User: The target is a DUF86 domain-containing protein, and the binder is a nanobody.

Target sequence: MRDDKLYLSNILECIERIESYTDDGKEAFLQTKIIQDAVIRNFEIIGEATKRLSPEIKAAYPDIPWQQVAGFRDVLIHDYLKVNLNRVWGVIEQNLPQLKITVEAILQELREL

Starting nanobody: QGQLVESGGGLVQPGGSLRLSCADAGSPLNGNTYAWYRQAPGKERELVARIAPLGRIKYADFVKGRFTISRDNAKSTLYLQMNSLKPEDTAMYYCAREPVTRRGIITYWGQGTRVTVSA

In silico complex, binder last:
Amino acid sequence: MRDDKLYLSNILECIERIESYTDDGKEAFLQTKIIQDAVIRNFEIIGEATKRLSPEIKAAYPDIPWQQVAGFRDVLIHDYLKVNLNRVWGVIEQNLPQLKITVEAILQELREL
Amino acid sequence: QGQLVESGGGLVQPGGSLRLSCADAGSPLNGNTYAWYRQAPGKERELVARIAPLGRIKYADFVKGRFTISRDNAKSTLYLQMNSLKPEDTAMYYCAREPVTRRGIITYWGQGTRVTVSA
């Protein structure tokens, strides 16, 4: 049985954790190693869960660059912690809000039907 | 106006059928919720049918199996097949595109097509 609801719920929880961890803003994020590590870990989980989402979900919501979202894990793991923290912050500000709203919309569609 | 263009309205006798079309040339049908609404004179605009990106469909209670919403992604066209039409179905029919945005759900309207059901 395909567990798209589980994967989407995991993505949403990770997004909410990242929001919570970064509530004090960019400077606190750039200065605080444990916040950076926690954010990066949650992006890894998001990438893995995204890779496991069914193709049907991804095709129905094509405005999200799902391949790029899945690729976050590869950047973080492959580069052995050579993470550009300003780029990570850019994703938090520019991309994460649309991913969250889209994941919520998908979950709503799956639950109401 | 927007990029939603309805067609297929007209005059029909009770019990008749019409097929409404809505072309969305500016966006693929994927990734958006689309809907048909209607507005009779002196009444509020009301939902008729909605189709979400995964293909989940909702009909207003008054439809009672008479109407069918569908889409053809290759033609970027949304349809409403209306059967067993009643005089109460007389209204202006609007296509709507309802994308999810950072600020919530925003509705983009077509200009409408008129449906008149009379003996």

Where is the site?

Expert: It is a mostly helical surface that includes the loop residues Tyr61 and Pro62. The nanobody's CDR1 lies by target Ala60 and Pro62, CDR2 spans the area from Ala60 and Tyr61 to Glu109 and Leu113, and CDR3 reaches Pro97 and Ile101. Numbering runs sequentially along each chain, without an antibody scheme. All structures and binding effects here are computed, and only experiments could confirm them.

User: Round 1 makes two mutations in the nanobody, p.Asn30Leu and p.Val100Leu. What happens?

Expert: The design ranks about the same, so the starting sequence stays. In CDR1, Asn30 rests against target Pro62, whereas leucine only grazes Ala59, Ala60 and Pro62. In CDR3, either residue at position 100 meets target Ile101. The mutations could both be neutral or could offset each other.

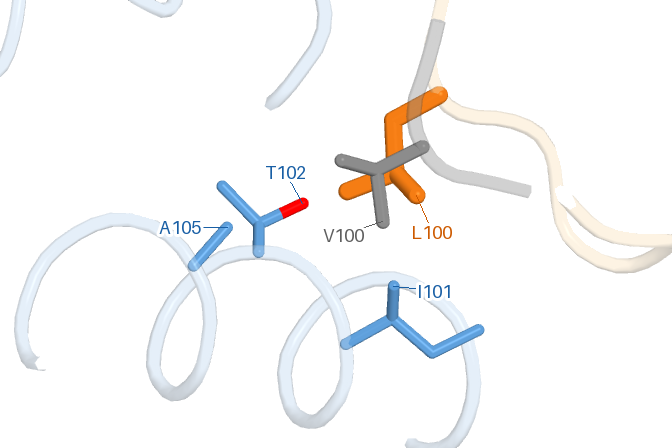
The p.Val100Leu site, with the old side chain gray, the new one orange, and target Ile101, Thr102 and Ala105 blue. Dashes in these pictures mark polar contacts in a single prediction; some don't hold up in repeat predictions, and the text doesn't count them.

User: What does p.Arg56Leu do in round 2?

Expert: It is predicted to strengthen binding and is carried forward. This CDR2 position keeps its backbone hydrogen bond to target Glu109 and its contact with Glu109 and Leu113, and now also touches Glu112. Elsewhere, binder Lys58 gains a salt bridge with Glu112, while binder Gly31 loses its backbone hydrogen bond to target Ala60. Leucine may suit the nonpolar Leu113 better, and removing arginine may free Glu112 to pair with the lysine.

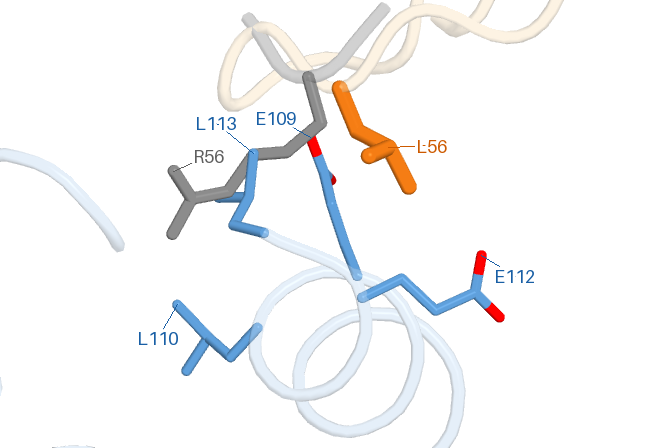
The p.Arg56Leu mutation beside target Glu109, Leu110, Glu112 and Leu113.

User: And p.Pro53Lys in round 3?

Expert: It ranks far lower than the best design so far. Pro53 in CDR2 sits against target Ala60 and Tyr61, and the lysine variant cannot be placed reliably on the target. Proline probably provides both a compact nonpolar surface and a restrained loop shape, which a flexible, charged residue would lose.

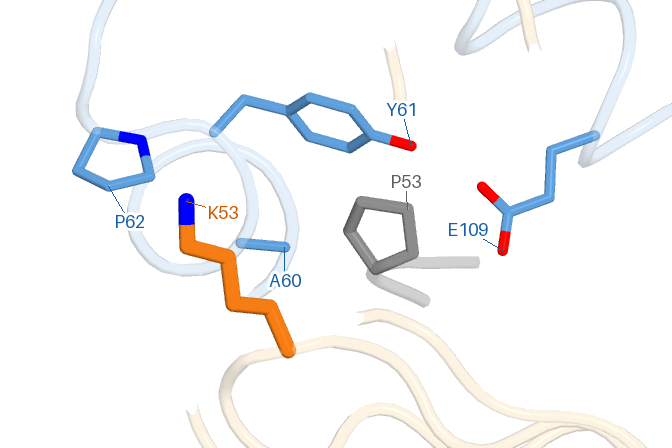
The p.Pro53Lys mutation with target Ala60, Tyr61, Pro62 and Glu109.

User: Round 4 brings p.Leu54Tyr. How does it fare?

Expert: It is predicted to bind much more weakly. Leu54 in CDR2 nestles among target Ile57, Ala60, Tyr61, Glu109 and Leu110, and its backbone hydrogen-bonds to Glu109. The variant has no dependable bound model, but tyrosine is plausibly too bulky for this largely nonpolar pocket.

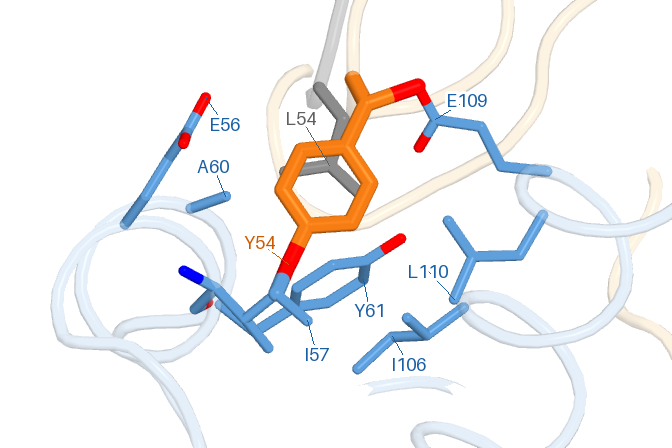
The p.Leu54Tyr mutation among target residues including Ile57, Ala60, Tyr61 and Leu110.

User: What about p.Ala52His with p.Arg102Tyr in round 5?

Expert: The predicted effect is strongly negative. Beforehand, Ala52 in CDR2 touches target Glu109, while Arg102 in CDR3 contacts target Gln98 and hydrogen-bonds to the backbone of Glu93. With both rings introduced, the nanobody's placement becomes uncertain, and neither mutation can be singled out.

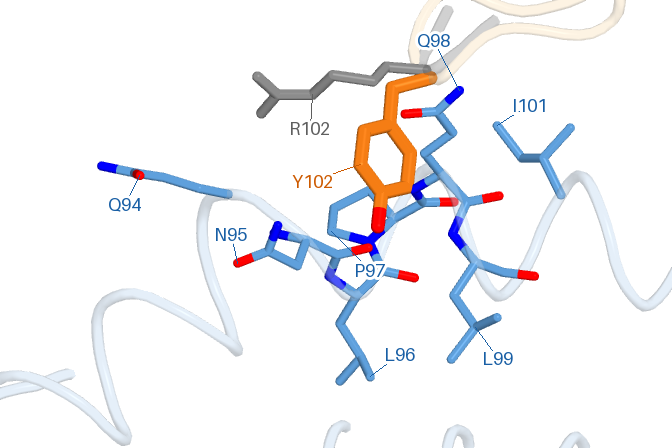
The p.Arg102Tyr site, with the variant overlaid on the earlier pose, near target Pro97, Gln98 and Ile101.

User: Round 6 is p.Gly104Glu. What is the result?

Expert: The variant is a far poorer predicted binder. Gly104 in CDR3 only brushes target Ile101, and no trustworthy complex emerges with glutamate, so contacts do not explain the drop. The loop may need glycine's small size or backbone freedom.

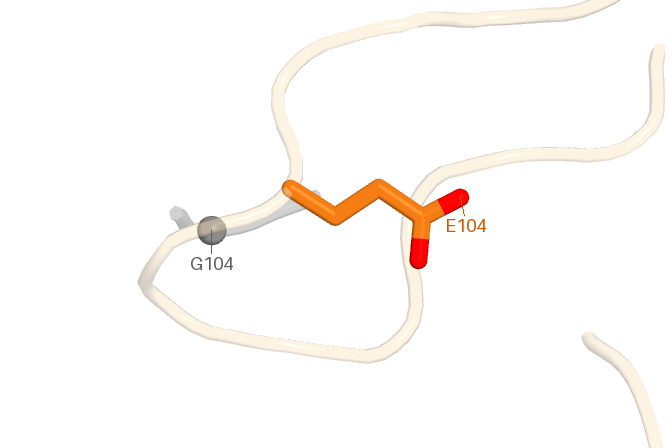
The p.Gly104Glu variant overlaid on the earlier pose, with no target residue near enough to draw.

User: How does p.Leu54His do in round 7?

Expert: It ranks much lower. The leucine's contacts with target Ile57, Tyr61 and Leu110 give way to an unresolved binding arrangement. Histidine is smaller than tyrosine, which suggests that a flat shape or polarity, as well as bulk, can be a poor match here.

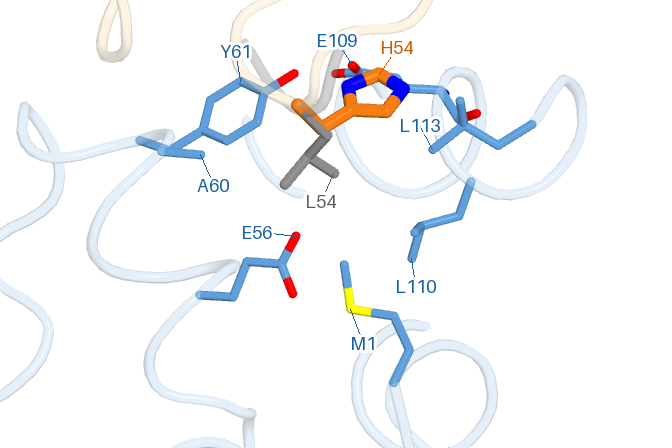
The p.Leu54His variant superimposed on the earlier pose, near target Ala60, Tyr61, Glu109 and Leu110.

User: And p.Gly55Tyr in round 8?

Expert: It is predicted to weaken binding greatly. Gly55 in CDR2 hydrogen-bonds to target Glu109 through its backbone, as its neighbors Leu54 and Leu56 do. The tyrosine variant has no reliable placement. A large side chain may disturb the turn that presents these backbone groups to the glutamate.

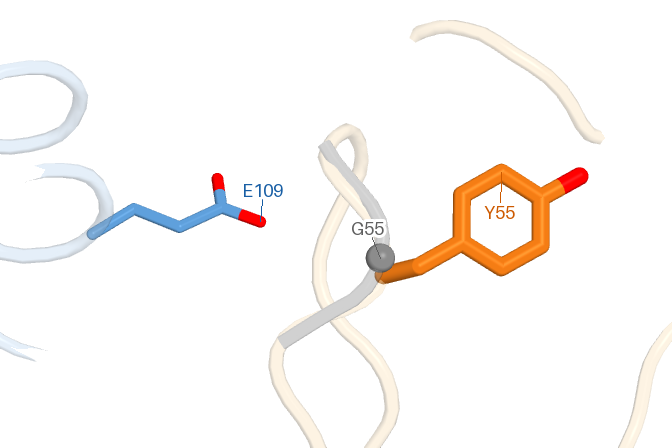
The p.Gly55Tyr mutation next to target Glu109.

User: What does p.Gly55Asn give in round 9?

Expert: A much poorer predicted binder. The complex is too uncertain to show whether the backbone bond to target Glu109 survives. Since asparagine is considerably smaller than tyrosine, the turn may depend on backbone angles that glycine adopts most easily.

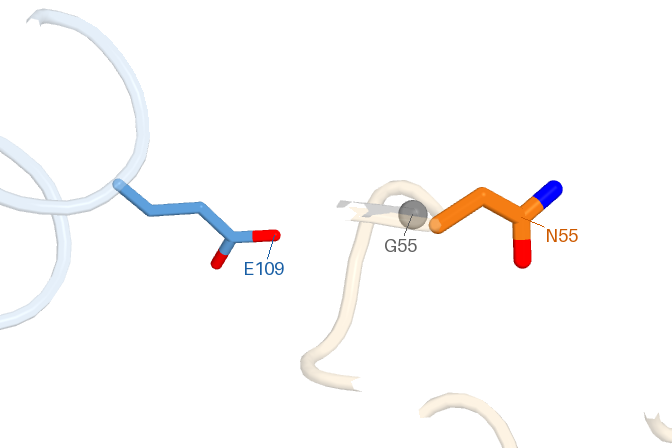
The p.Gly55Asn variant laid over the earlier pose, beside target Glu109.

User: Round 10 introduces p.Leu54Lys. What follows?

Expert: The design is predicted to bind far more weakly. Leucine's fit among target Ile57, Ala60, Tyr61 and Leu110 has no credible counterpart in the variant. Burying a charge there is probably costly, even with target Glu109 nearby. Tyrosine, histidine and lysine all bring polar groups to a place that seems to prefer branched hydrocarbon.

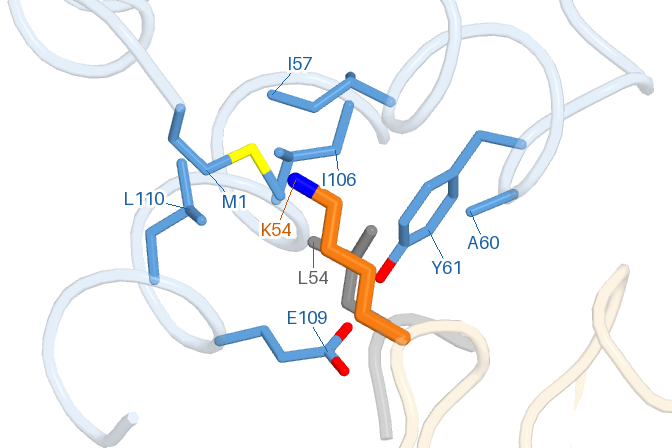
The p.Leu54Lys variant overlaid on the earlier pose, among target Ile57, Tyr61, Ile106, Glu109 and Leu110.

User: What about p.Gly55Thr in round 11?

Expert: It ranks far lower. Glycine's backbone bonds to target Glu109, whereas threonine leaves the bound structure in doubt. Threonine branches close to the backbone and restricts its angles, consistent with the idea that this turn relies on glycine's freedom.

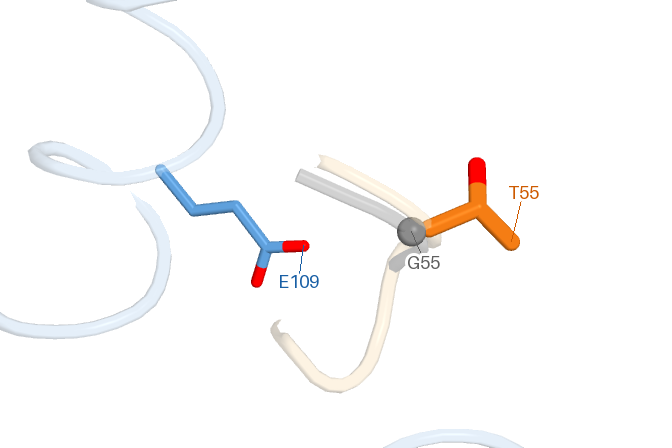
The p.Gly55Thr mutation with target Glu109.

User: Round 12 tries p.Val100Leu alone. How does it compare?

Expert: It is predicted to bind more tightly and becomes the best design so far. Binder Val100 touches target Ile101 and Thr102, while leucine keeps only Ile101. The longer side chain may fit that isoleucine better, though the contacts alone do not explain the gain. In round 1, this mutation comes with p.Asn30Leu and with Arg56 still in the binder, and either could account for the different result.

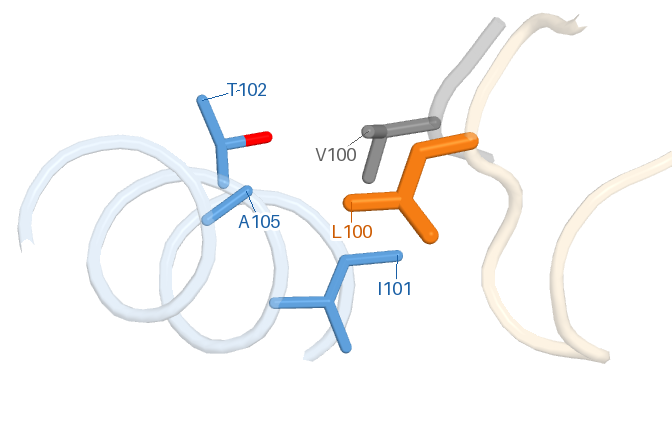
The p.Val100Leu mutation near target Ile101, Thr102 and Ala105.

User: What happens with p.Pro53Ile and p.Gly55Arg in round 13?

Expert: Together they are predicted to weaken binding sharply. Binder Pro53 lies against target Ala60 and Tyr61, and binder Gly55 bonds to target Glu109, but the double mutant finds no convincing position. Both original residues probably shape CDR2, and this round cannot separate their roles.

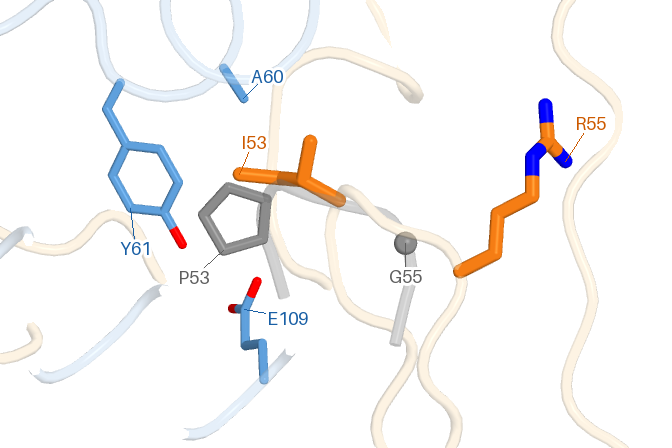
The p.Pro53Ile and p.Gly55Arg mutations with target Ala60, Tyr61 and Glu109.

User: And p.Ala52Arg with p.Arg102Val in round 14?

Expert: The pair ranks higher, and both mutations are carried forward. Where binder Ala52 simply touches target Glu109, arginine adds a salt bridge to it, plus hydrogen bonds to Gln108 and the backbone of Ala105. At binder position 102, valine contacts target Pro97 and Gln98 just as arginine does. A long, positive side chain at 52 looks well suited to this polar, acidic patch, although either mutation may contribute to the gain.

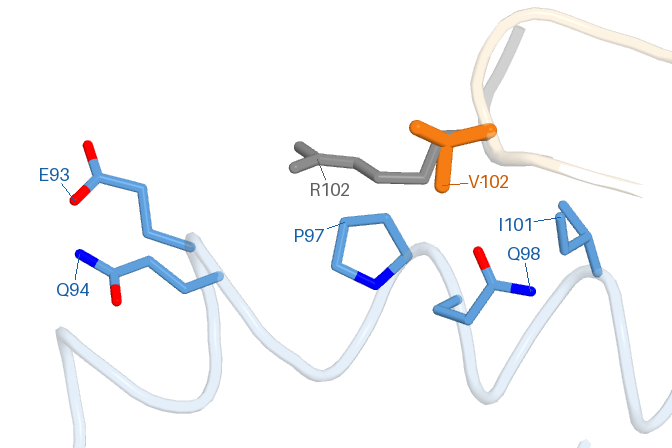
The p.Arg102Val site with target Glu93, Gln94, Pro97, Gln98 and Ile101.

User: Round 15 applies p.Gly55Arg by itself. What is the effect?

Expert: The predicted effect is negative, so glycine stays. Arginine retains the backbone hydrogen bond to target Glu109 and adds no new contact. The contacts leave the decline unexplained, but strain in the turn would fit this and the other replacements of Gly55.

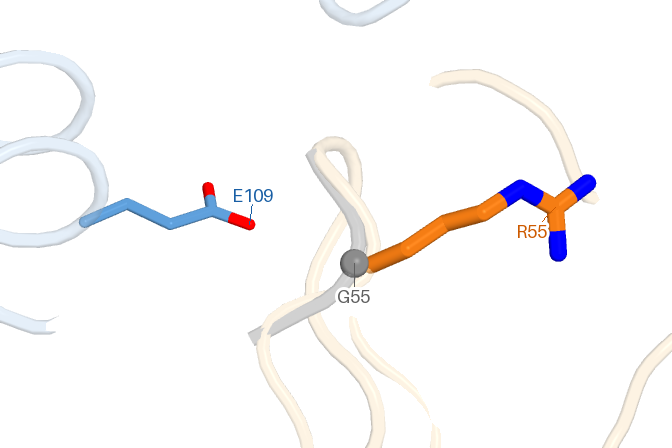
The p.Gly55Arg mutation beside target Glu109.

User: How does p.Arg52Ser fare in round 16?

Expert: It is predicted to bind much more weakly. Serine touches and hydrogen-bonds to target Glu109, but the salt bridge and the bonds to Ala105 and Gln108 disappear. Binder Gly55 and Leu56 also lose their backbone bonds to Glu109, and binder Val102 loses contact with target Gln98. This single mutation shows arginine's advantage over serine and suggests that it helps hold Glu109 against the CDR2 backbone.

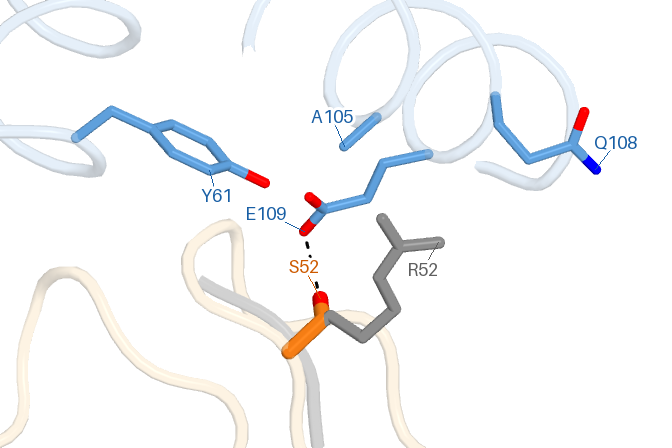
The p.Arg52Ser mutation with target Tyr61, Ala105, Gln108 and Glu109.

User: Round 17 combines p.Asn30Met and p.Pro53Lys. What comes of that?

Expert: The design ranks far lower. In the best design so far, Asn30 hydrogen-bonds to the backbone of target Ala59, and Pro53 meets target Ala60 and Tyr61. The variant's contacts cannot be assigned with confidence. Lysine alone causes a large drop in round 3, so it may be enough here, leaving methionine's effect unknown.

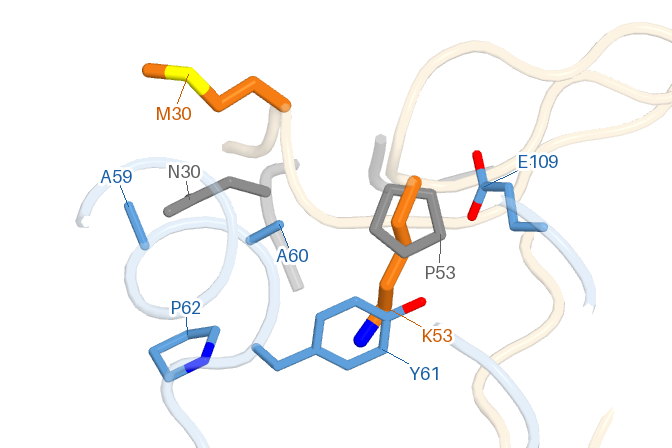
The p.Pro53Lys and p.Asn30Met mutations near target Ala59, Ala60, Tyr61 and Pro62.

User: What about p.Thr101Ala and p.Val102Pro in round 18?

Expert: This is a poorer predicted binder. In CDR3, Thr101 skims target Gln98 and Ile101, and alanine skims only Ile101. Proline at 102 gives up valine's contact with target Pro97 and Gln98 and has no lasting partner, although binder Leu100 gains contact with target Thr102. Proline may bend the loop away from the helix, but the alanine could also matter.

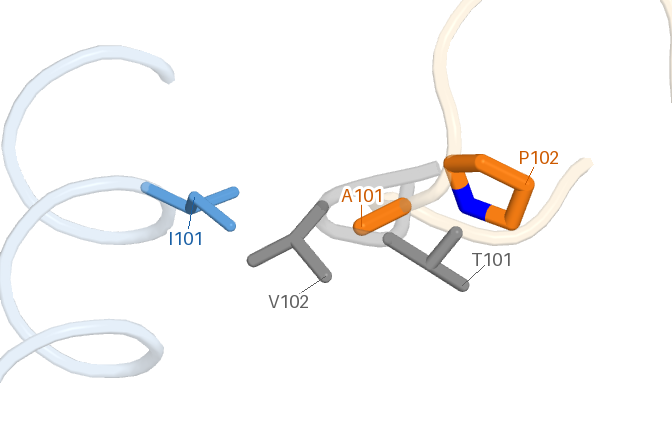
The p.Val102Pro and p.Thr101Ala mutations near target Ile101, with the old binder overlaid on the new pose.

User: Round 19 pairs p.Asn30Glu with p.Leu100Phe. How does it rank?

Expert: Much lower. Glutamate at binder position 30 loses the hydrogen bond to the backbone of target Ala59 and makes no persistent contact, perhaps because it lacks asparagine's side-chain hydrogen-bond donor. Binder Phe100 still meets target Ile101 and adds a bond from its own backbone to Gln98. The new charge, the larger ring or both could be responsible.

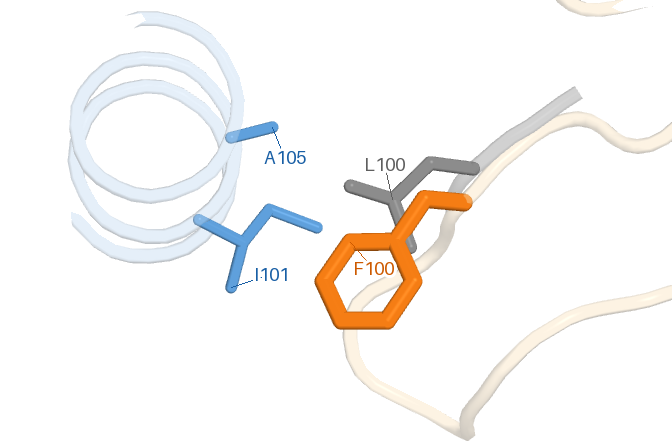
The p.Leu100Phe site beside target Ile101 and Ala105.

User: Which design is best overall?

Expert: The design from round 14, which carries p.Ala52Arg, p.Arg56Leu, p.Val100Leu and p.Arg102Val. It ranks far higher than the starting nanobody, and its interface is predicted with moderate confidence.

Final sequence: QGQLVESGGGLVQPGGSLRLSCADAGSPLNGNTYAWYRQAPGKERELVARIRPLGLIKYADFVKGRFTISRDNAKSTLYLQMNSLKPEDTAMYYCAREPLTVRGIITYWGQGTRVTVSA

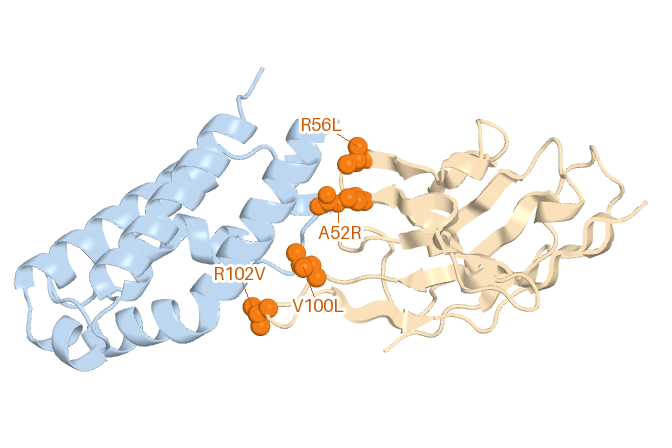
The whole final complex, with the target pale blue, the binder pale orange, and side chains that differ from the start as orange spheres.

User: What does this target want from a binder?

Expert: The predictions favor an interface centered on CDR2 and target Glu109. The backbones of binder Leu54, Gly55 and Leu56 hydrogen-bond to that glutamate, while a long, positive Arg52 pairs with it and reaches target Ala105 and Gln108. Binder Lys58 adds a salt bridge to target Glu112.

Around these polar links, they favor aliphatic side chains of modest size. In CDR2, that means Pro53 against target Ala60 and Tyr61, Leu54 among target Ile57, Tyr61 and Leu110, and Leu56 by target Leu113. In CDR3, Leu100 meets target Ile101 and Val102 meets target Pro97 and Gln98. The separate value of Val102 is untested, as is that of binder Asn30 with its hydrogen bond to target Ala59.

The predictions argue against aromatic or charged replacements for binder Leu54, any of the tested substitutes for Gly55, lysine at 53, serine at 52 and glutamate at 104. Proline at 102 and phenylalanine at 100 are suspect only from paired mutations. Above all, the predictions favor keeping the Pro53, Leu54 and Gly55 turn intact and tuning the side chains around it.